The target is a bacterial CRISPR-associated protein.

Target sequence: MNKLFLIFNHYLTKEQEEEAKNKLDVSQIISLPEDLQNFWCNIPPDIDLTDDMFLGLTQFLIENKSDVQNFCLVQGDFGATVYMVSWCLKNGFIPIYATTKRAVQEIRKPDGSVEIVKFFKHERFRRYIICYV

Starting minibinder sequence: SNMETIKAELTVDPKKDPVIGQAVKFIYENFIDPLKKENNYLEVAEIFVGEVGDVVYAIVYFIKENDKGEEIEVPVLFELKVILQ

Folding the sequences together gives this model.
Amino acid sequence: MNKLFLIFNHYLTKEQEEEAKNKLDVSQIISLPEDLQNFWCNIPPDIDLTDDMFLGLTQFLIENKSDVQNFCLVQGDFGATVYMVSWCLKNGFIPIYATTKRAVQEIRKPDGSVEIVKFFKHERFRRYIICYV
Amino acid sequence: SNMETIKAELTVDPKKDPVIGQAVKFIYENFIDPLKKENNYLEVAEIFVGEVGDVVYAIVYFIKENDKGEEIEVPVLFELKVILQ
């Protein structure tokens, strides 16, 4: 059955879970084990990225992939994201991301002032594309 | 590991504002300051929100300082059952 791997630095919202099930026919949503999740959330900002830094993560994906479709929700550090999106496309995984609309809610306080609260509303999952030459 | 989920009912007037906006206002007016005081959260970092059926689901990420003096994001989940007025 279809799997969704979370290479993602947030929790899925319920609306995102429902879209995965209903639009992508995902039967299993897979979070990273703690060590890989910590790696993804803490990409070093002060050194160059190297292929060997991603071996644990890519091995986890290969070992756990389905015979059908394998989606990866990839969002995090820009460089790590580019690496994993490229890796997914070369290895039969479908890299996606969540699009959102940024919206605001005004809150009028008793003193007459207005506070602006910003929030994100999930819109849809979208496949990454790359430019081929 | 230990992620809080807050359940409440939200009465909305669909003629006034979109349900999602009323939900964010409700969360902000009733839960943000108490949660910040109770948990020593510094501020709200991000709010994600969506509607499934008659429930608004939200995740509010708060900024908190850990024992090392580093700022971390801590999620609090909301499930708001929408009651139409």
């Amino acid at each position: 059955m279809n799997k969704l791997f979370l290479i993602f630095n947030h929790y899925l919202t319920k609306e995102q879970e429902e879209e995965a099930k209903n639009k992508l026919d995902v039967s299993q949503i897979i979070s990273l084990p703690e060590d890989l999740q910590n790696f993804w959330c803490n990409i070093p900002p002060d050194i160059d990225l190297t292929d060997d830094m991603f071996l644990g993560l890519t091995q986890f994906l290969i070992e756990n992939k389905s015979d059908v479709q394998n989606f990866c929700l990839v969002q995090g550090d820009f460089g790590a994201t580019v690496y994993m999106v490229s890796w997914c496309l070369k290895n039969g995984f479908i890299p996606i991301y969540a699009t959102t609309k940024r919206a605001v809610q005004e809150i009028r306080k008793p003193d007459g002032s207005v506070e602006i609260v910003k929030f994100f509303k999930h819109e849809r999952f979208r496949r990454y594309i790359i430019c081929y030459v | 590991s230990n992620m809080e989920t807050i359940k409440a009912e939200l009465t909305v007037d669909p003629k006034k504002d979109p349900v999602i906006g009323q939900a964010v206002k409700f969360i902000y007016e009733n839960f943000i300051d108490p949660l910040k005081k109770e948990n020593n959260y510094l501020e709200v970092a991000e709010i994600f929100v969506g509607e499934v059926g008659d429930v608004v689901y939200a995740i509010v990420y708060f900024i908190k300082e850990n024992d090392k003096g580093e700022e971390i994001e801590v999620p609090v989940l909301f499930e708001l059952k929408v009651i139409l007025q």

All structures and outcomes described here are computed predictions, and none has been measured in an experiment.

What happens when the starting binder takes the swaps E29->M/I47->Y/V49->R?

Result: The combination is predicted to be strongly deleterious. In the parent, I47 and V49 on strand 2 rest against target F119 and make backbone hydrogen bonds with target F120, while E29 only grazes target I107. The new design cannot be placed reliably on the target. Larger side chains may disrupt the strand pairing, though no swap can be blamed individually.

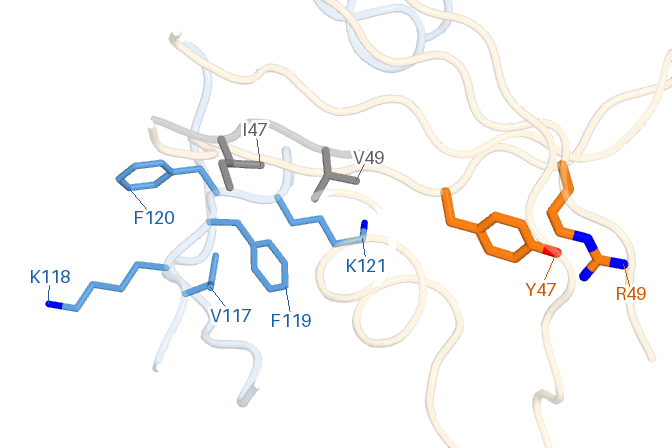
V49->R and I47->Y laid onto the parent's pose, with old side chains gray, new ones orange and target V117, K118, F119, F120 and K121 blue. Each close-up shows one of several predicted models, with close polar atoms joined by dashes; the text counts only contacts that most of the models share.

How does the binder respond to Y57->N on strand 3?

Result: This swap is predicted to be beneficial, and the design becomes the parent. Tyrosine and asparagine both lie against target K14, so the partner is unchanged. A compact polar amide may suit the surroundings of a charged lysine better than a large ring does.

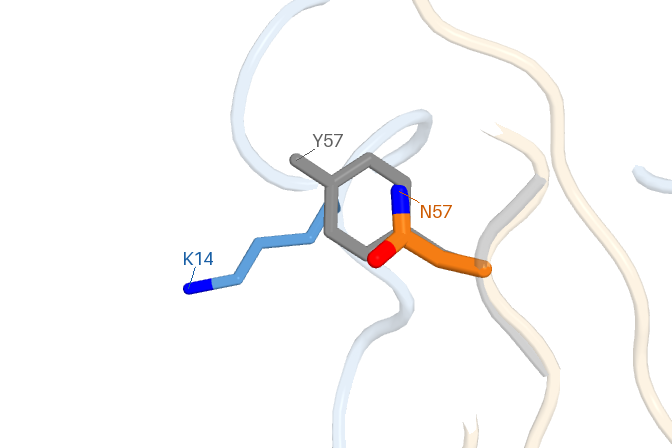
Y57->N beside target K14.

What is the effect of F48->L/E51->K/P75->F?

Result: The design underperforms badly in silico. The parent's F48 touches target H10 and F120, its E51 backbone hydrogen-bonds to target E15, and its P75 sits against target Y11. With these positions changed together, no dependable binding arrangement emerges, and their separate contributions cannot be told apart.

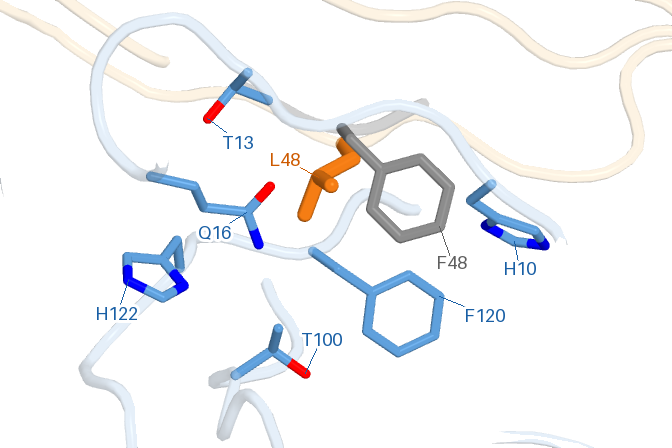
F48->L among target H10, T13, Q16, T100, F120 and H122.

What if binder position 57 changes again, with N57->V?

Result: Valine is computed to be highly unfavorable, so N57 stays. It still touches target K14, while binder V49 loses target K121 and binder Y61 gains contact with target Y11. Since valine is about the size of asparagine, the earlier gain probably reflects polarity or shape as well as reduced bulk.

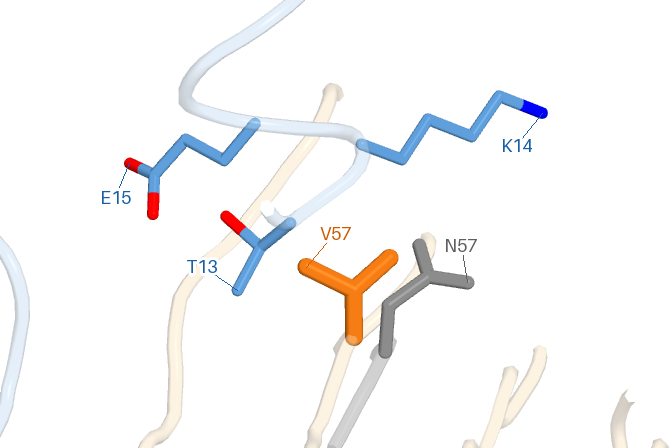
N57->V near target T13, K14 and E15.

How does a design with D17->S/I20->E/I59->Q fare?

Result: It is expected to enhance affinity, and all three swaps join N57 in the parent. On helix 1, E20 keeps the isoleucine's contacts with target F119 and K121 and adds a salt bridge to that lysine. On strand 3, Q59 still lies against target Y11 and T13, and its amide hydrogen-bonds to the backbone of target Y11 and L12, which an isoleucine side chain cannot do. Loop position 17 has no lasting contact either way. Either new polar interaction could explain the gain.

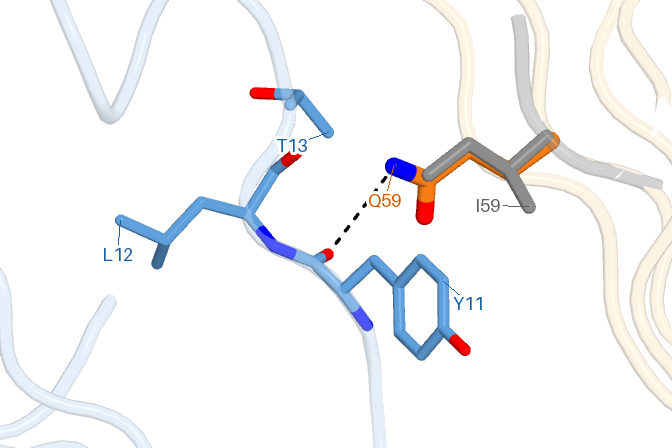
I59->Q alongside target Y11, L12 and T13.

What does I32->K on helix 1 do?

Result: The lysine is predicted to be advantageous and is carried forward. I32 has no consistent partner on the target, whereas K32 forms a salt bridge with target E115. Elsewhere, binder F48 gains contact with target T13, and binder Q59 loses its bond to target L12. The new charge pair is the likeliest source of the benefit.

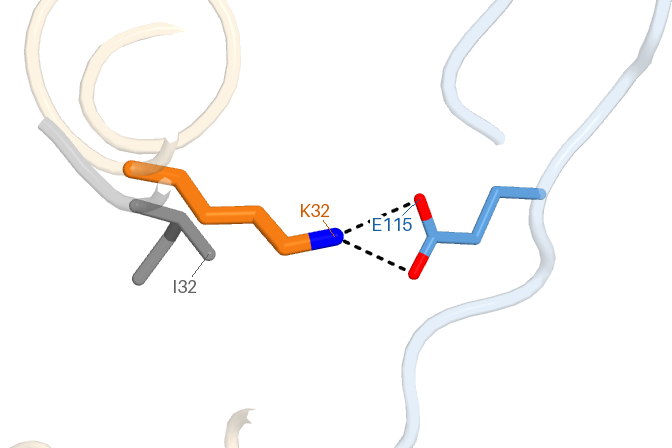
I32->K with target E115.

How does V55->T on strand 3 compare with this parent?

Result: The swap is predicted to be neutral, and the parent keeps V55. Threonine replaces a methyl group with a hydroxyl in a similar shape, and neither residue steadily engages the target.

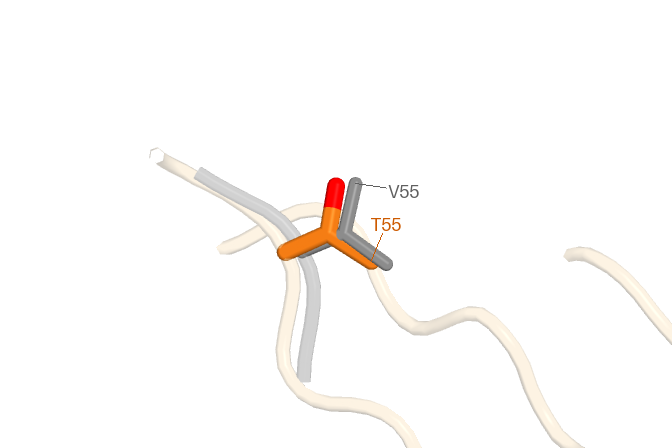
V55->T, with no target residue near enough to be drawn.

What follows from F48->Y on strand 2?

Result: Tyrosine is predicted to be tolerated, with no clear gain, so F48 remains. Both rings lie against target H10, T13 and F120, which suggests that the ring does the work and the hydroxyl adds little.

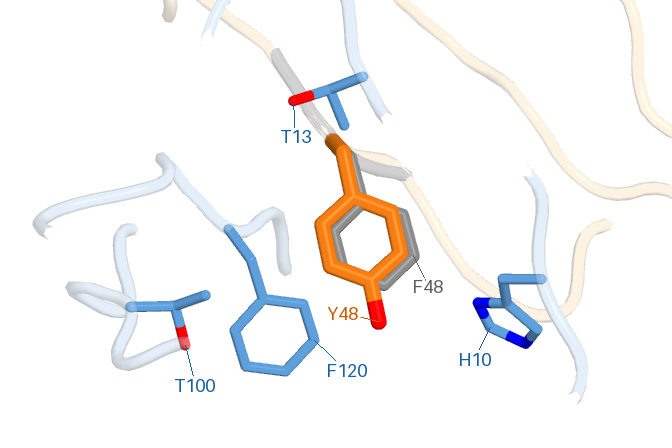
F48->Y among target H10, T13, T100 and F120.

And what about F48->T?

Result: This swap is expected to reduce affinity sharply. Threonine keeps the contact with target T13 but loses target H10 and F120. Binder E46 now touches F120, apparently without making up for the broad surface of the missing ring.

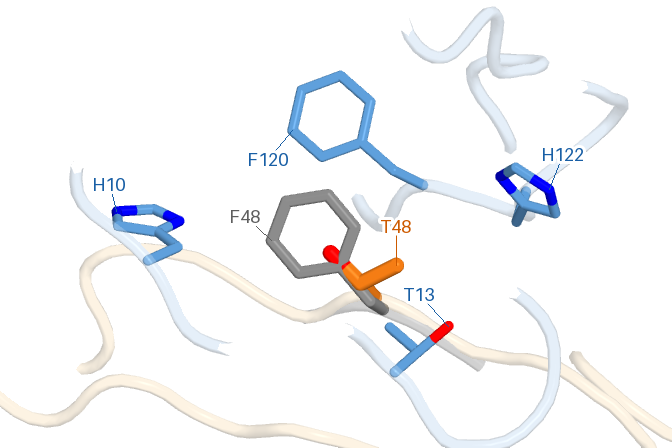
F48->T with target H10, T13, F120 and H122.

What comes of M3->V, in the loop at the binder's N-terminus?

Result: It is predicted to be severely damaging. Methionine reaches target Y11, while the shorter valine holds no lasting contact. The salt bridge from binder K32 and the contact between binder F48 and target T13 also disappear, although binder Q59 and Y61 gain interactions. Reaching Y11 from here seems to take a long, flexible side chain.

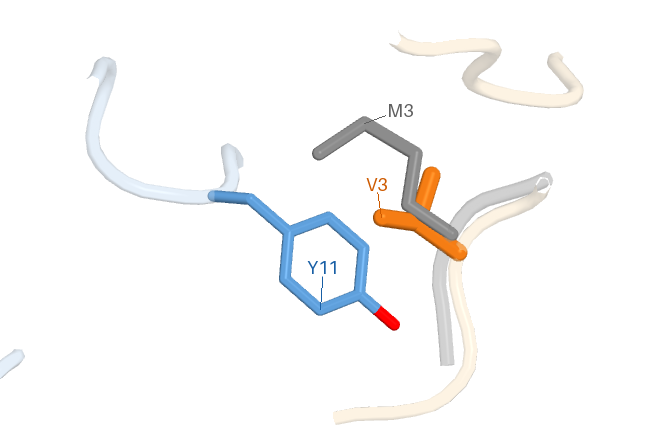
M3->V near target Y11.

How does helix 1 take V24->F?

Result: The swap is computed to be very unfavorable. Binder V24 nestles among target Q105, V117 and F119, and with phenylalanine the model finds no convincing complex. The space probably fits a small hydrophobic group and is too tight for a ring.

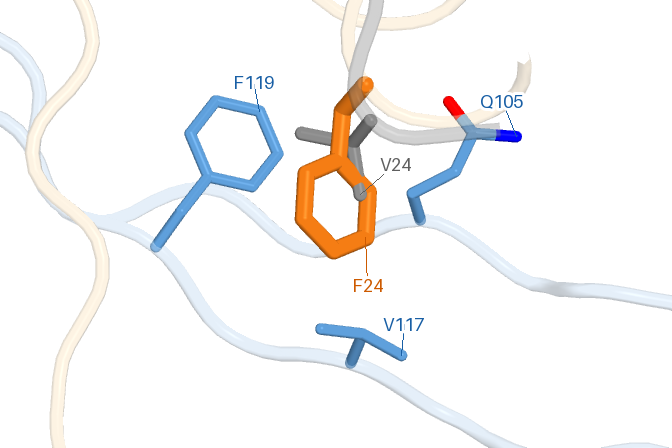
V24->F among target Q105, V117 and F119.

What happens with Q22->V on the same helix?

Result: The design underperforms by a wide margin in silico. Both residues only brush target Q105, so the local contacts do not explain this. Farther away, some hydrogen bonds form, while the binder's K32 salt bridge and its Q59 bond to target Y11 are lost. Valine's low preference for helices might have an indirect effect.

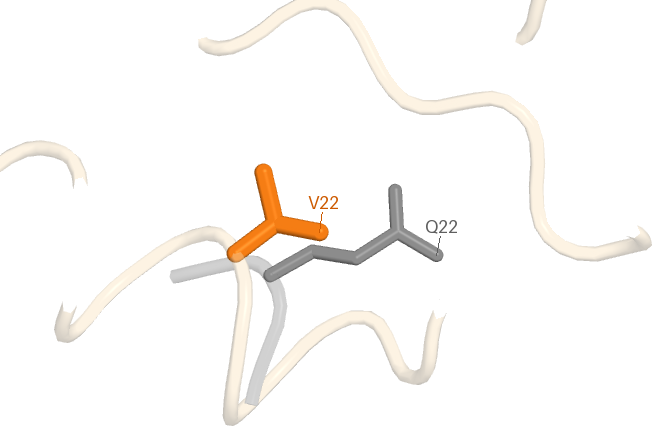
Q22->V, with no target residue within drawing range.

What is the outcome of Q59->N?

Result: A large drop in affinity is expected. Asparagine has the same amide on a chain one carbon shorter. It hydrogen-bonds to the backbone of target Y11 and L12 but gives up glutamine's contact with target T13. Binder F48 also loses T13, and binder E20 loses its salt bridge. The shorter reach may force a shift that costs contacts elsewhere.

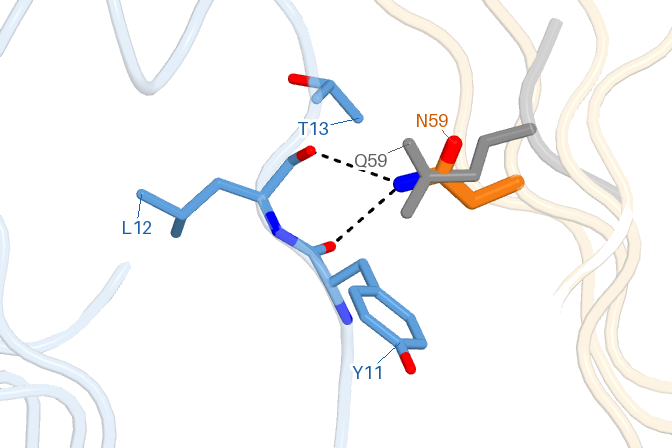
Q59->N alongside target Y11, L12 and T13.

How do the swaps E20->Y/K32->M/Y61->L play out?

Result: Together they are predicted to be highly deleterious. Y20 still touches target F119 and K121 and hydrogen-bonds to target K101, but it cannot form a salt bridge. M32 lets go of target E115. L61 only skims target H10, where Y61 rests against it and hydrogen-bonds to the backbone of target Y11. Any of these losses could contribute.

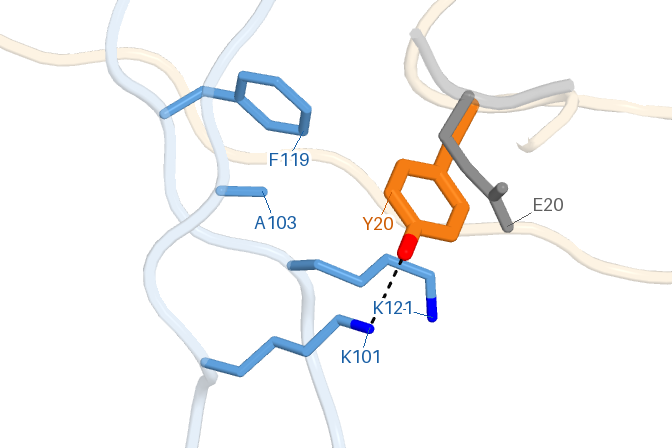
E20->Y near target K101, A103, F119 and K121.

What does P75->V on strand 4 bring?

Result: It is computed to be unfavorable, though less so than the preceding design. Valine touches target Y11 as proline does. Binder F48 loses target T13, while binder E46 and Q59 gain hydrogen bonds, so the contacts offer no clear explanation.

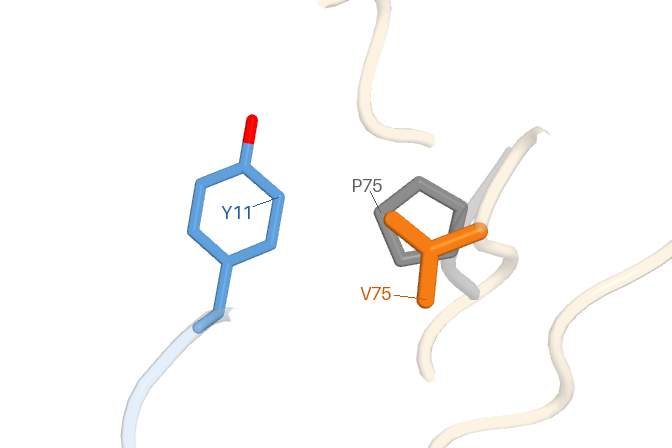
P75->V beside target Y11.

How does strand 2 respond to I47->L/V49->F/E51->Y?

Result: The set is predicted to be very damaging. In the parent, these positions make backbone hydrogen bonds to target F120 and E15, and I47 and V49 touch target F119. After the swaps, the binder's placement is uncertain. Isoleucine and valine branch at the beta carbon and favor strands, so replacing them may weaken the pairing, though added bulk could also matter.

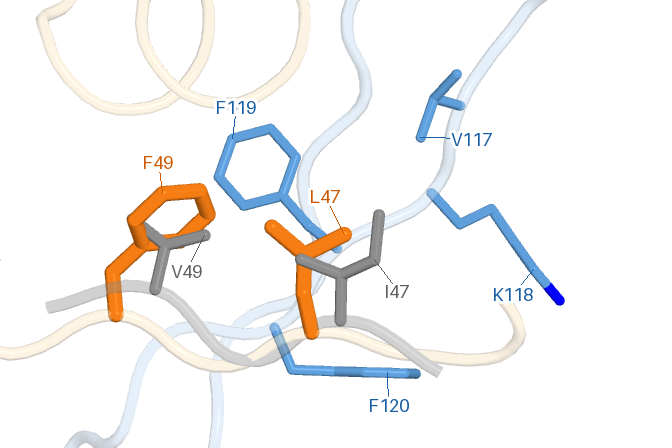
V49->F and I47->L laid onto the parent's pose, with target V117, K118, F119 and F120.

What happens with S1->R/N2->E/F48->I?

Result: Affinity is expected to fall steeply. Where S1 only grazes target Y11, R1 lies against it and forms a hydrogen bond, and E2 makes a faint new contact there. However, I48 keeps only target T13, losing H10 and F120, and the binder's K32 salt bridge goes. The resemblance to F48->T points toward the missing ring, although this design does not isolate it.

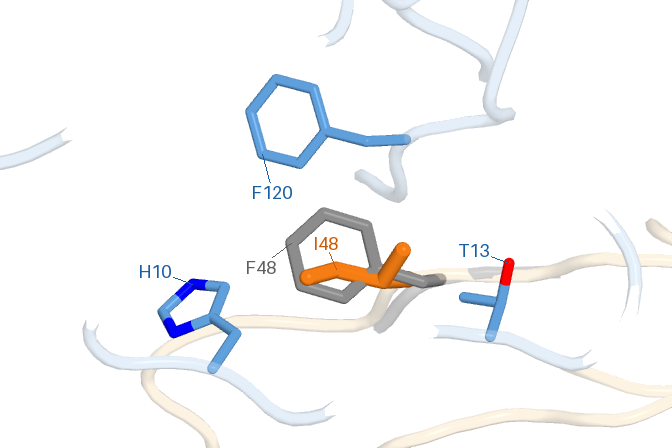
F48->I with target H10, T13 and F120.

How does K37->E/F48->N/V52->S compare with the parent?

Result: It is computed to be strongly unfavorable, and no trustworthy bound structure is obtained. Binder K37 has no regular target contact, but F48 covers target H10, T13 and F120, and V52 lies against target K14, E15 and E18. Small polar replacements plausibly remove too much packing surface, with the share of each swap unknown.

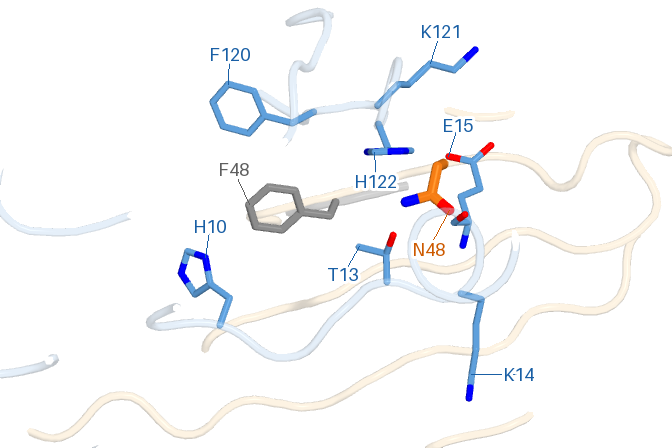
F48->N laid onto the parent's pose, with target H10, T13, K14, E15, F120, K121 and H122.

The best design overall carries D17->S/I20->E/I32->K/Y57->N/I59->Q. It far outperforms the starting binder in silico, and its interface is predicted with confidence.

Final sequence: SNMETIKAELTVDPKKSPVEGQAVKFIYENFKDPLKKENNYLEVAEIFVGEVGDVVNAQVYFIKENDKGEEIEVPVLFELKVILQ

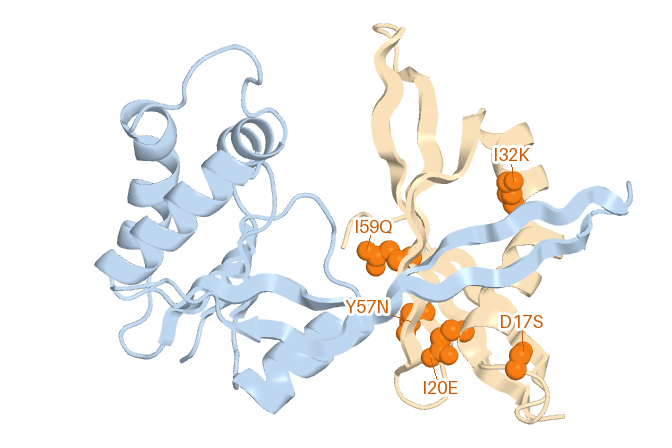
The whole final complex, with the target pale blue, the binder pale orange and side chains that differ from the start as orange spheres.

For this target, the predictions favor a binder strand that pairs with the backbone of target F120, with I47 and V49 against target F119 and an aromatic residue, phenylalanine or tyrosine, at position 48 between them. On the binder's helix, a small hydrophobic V24 sits among target Q105, V117 and F119, while K25 and Y28 cover target I107. Binder M3, Y61 and P75 gather around target Y11, and binder V52 meets the target helix bearing K14, E15 and E18.

Around this core, the predictions prefer polar side chains of suitable length and charge: E20 for target K121, K32 for target E115, N57 beside target K14, and Q59 for the backbone of target Y11, although the gains from E20 and Q59 are not separated. They argue against a large ring at binder position 24, loss of the ring at 48, a shorter amide at 59, and valine at 3, 22, 57 or 75. Replacing I47 and V49 also looks risky, though that evidence comes only from combined swaps.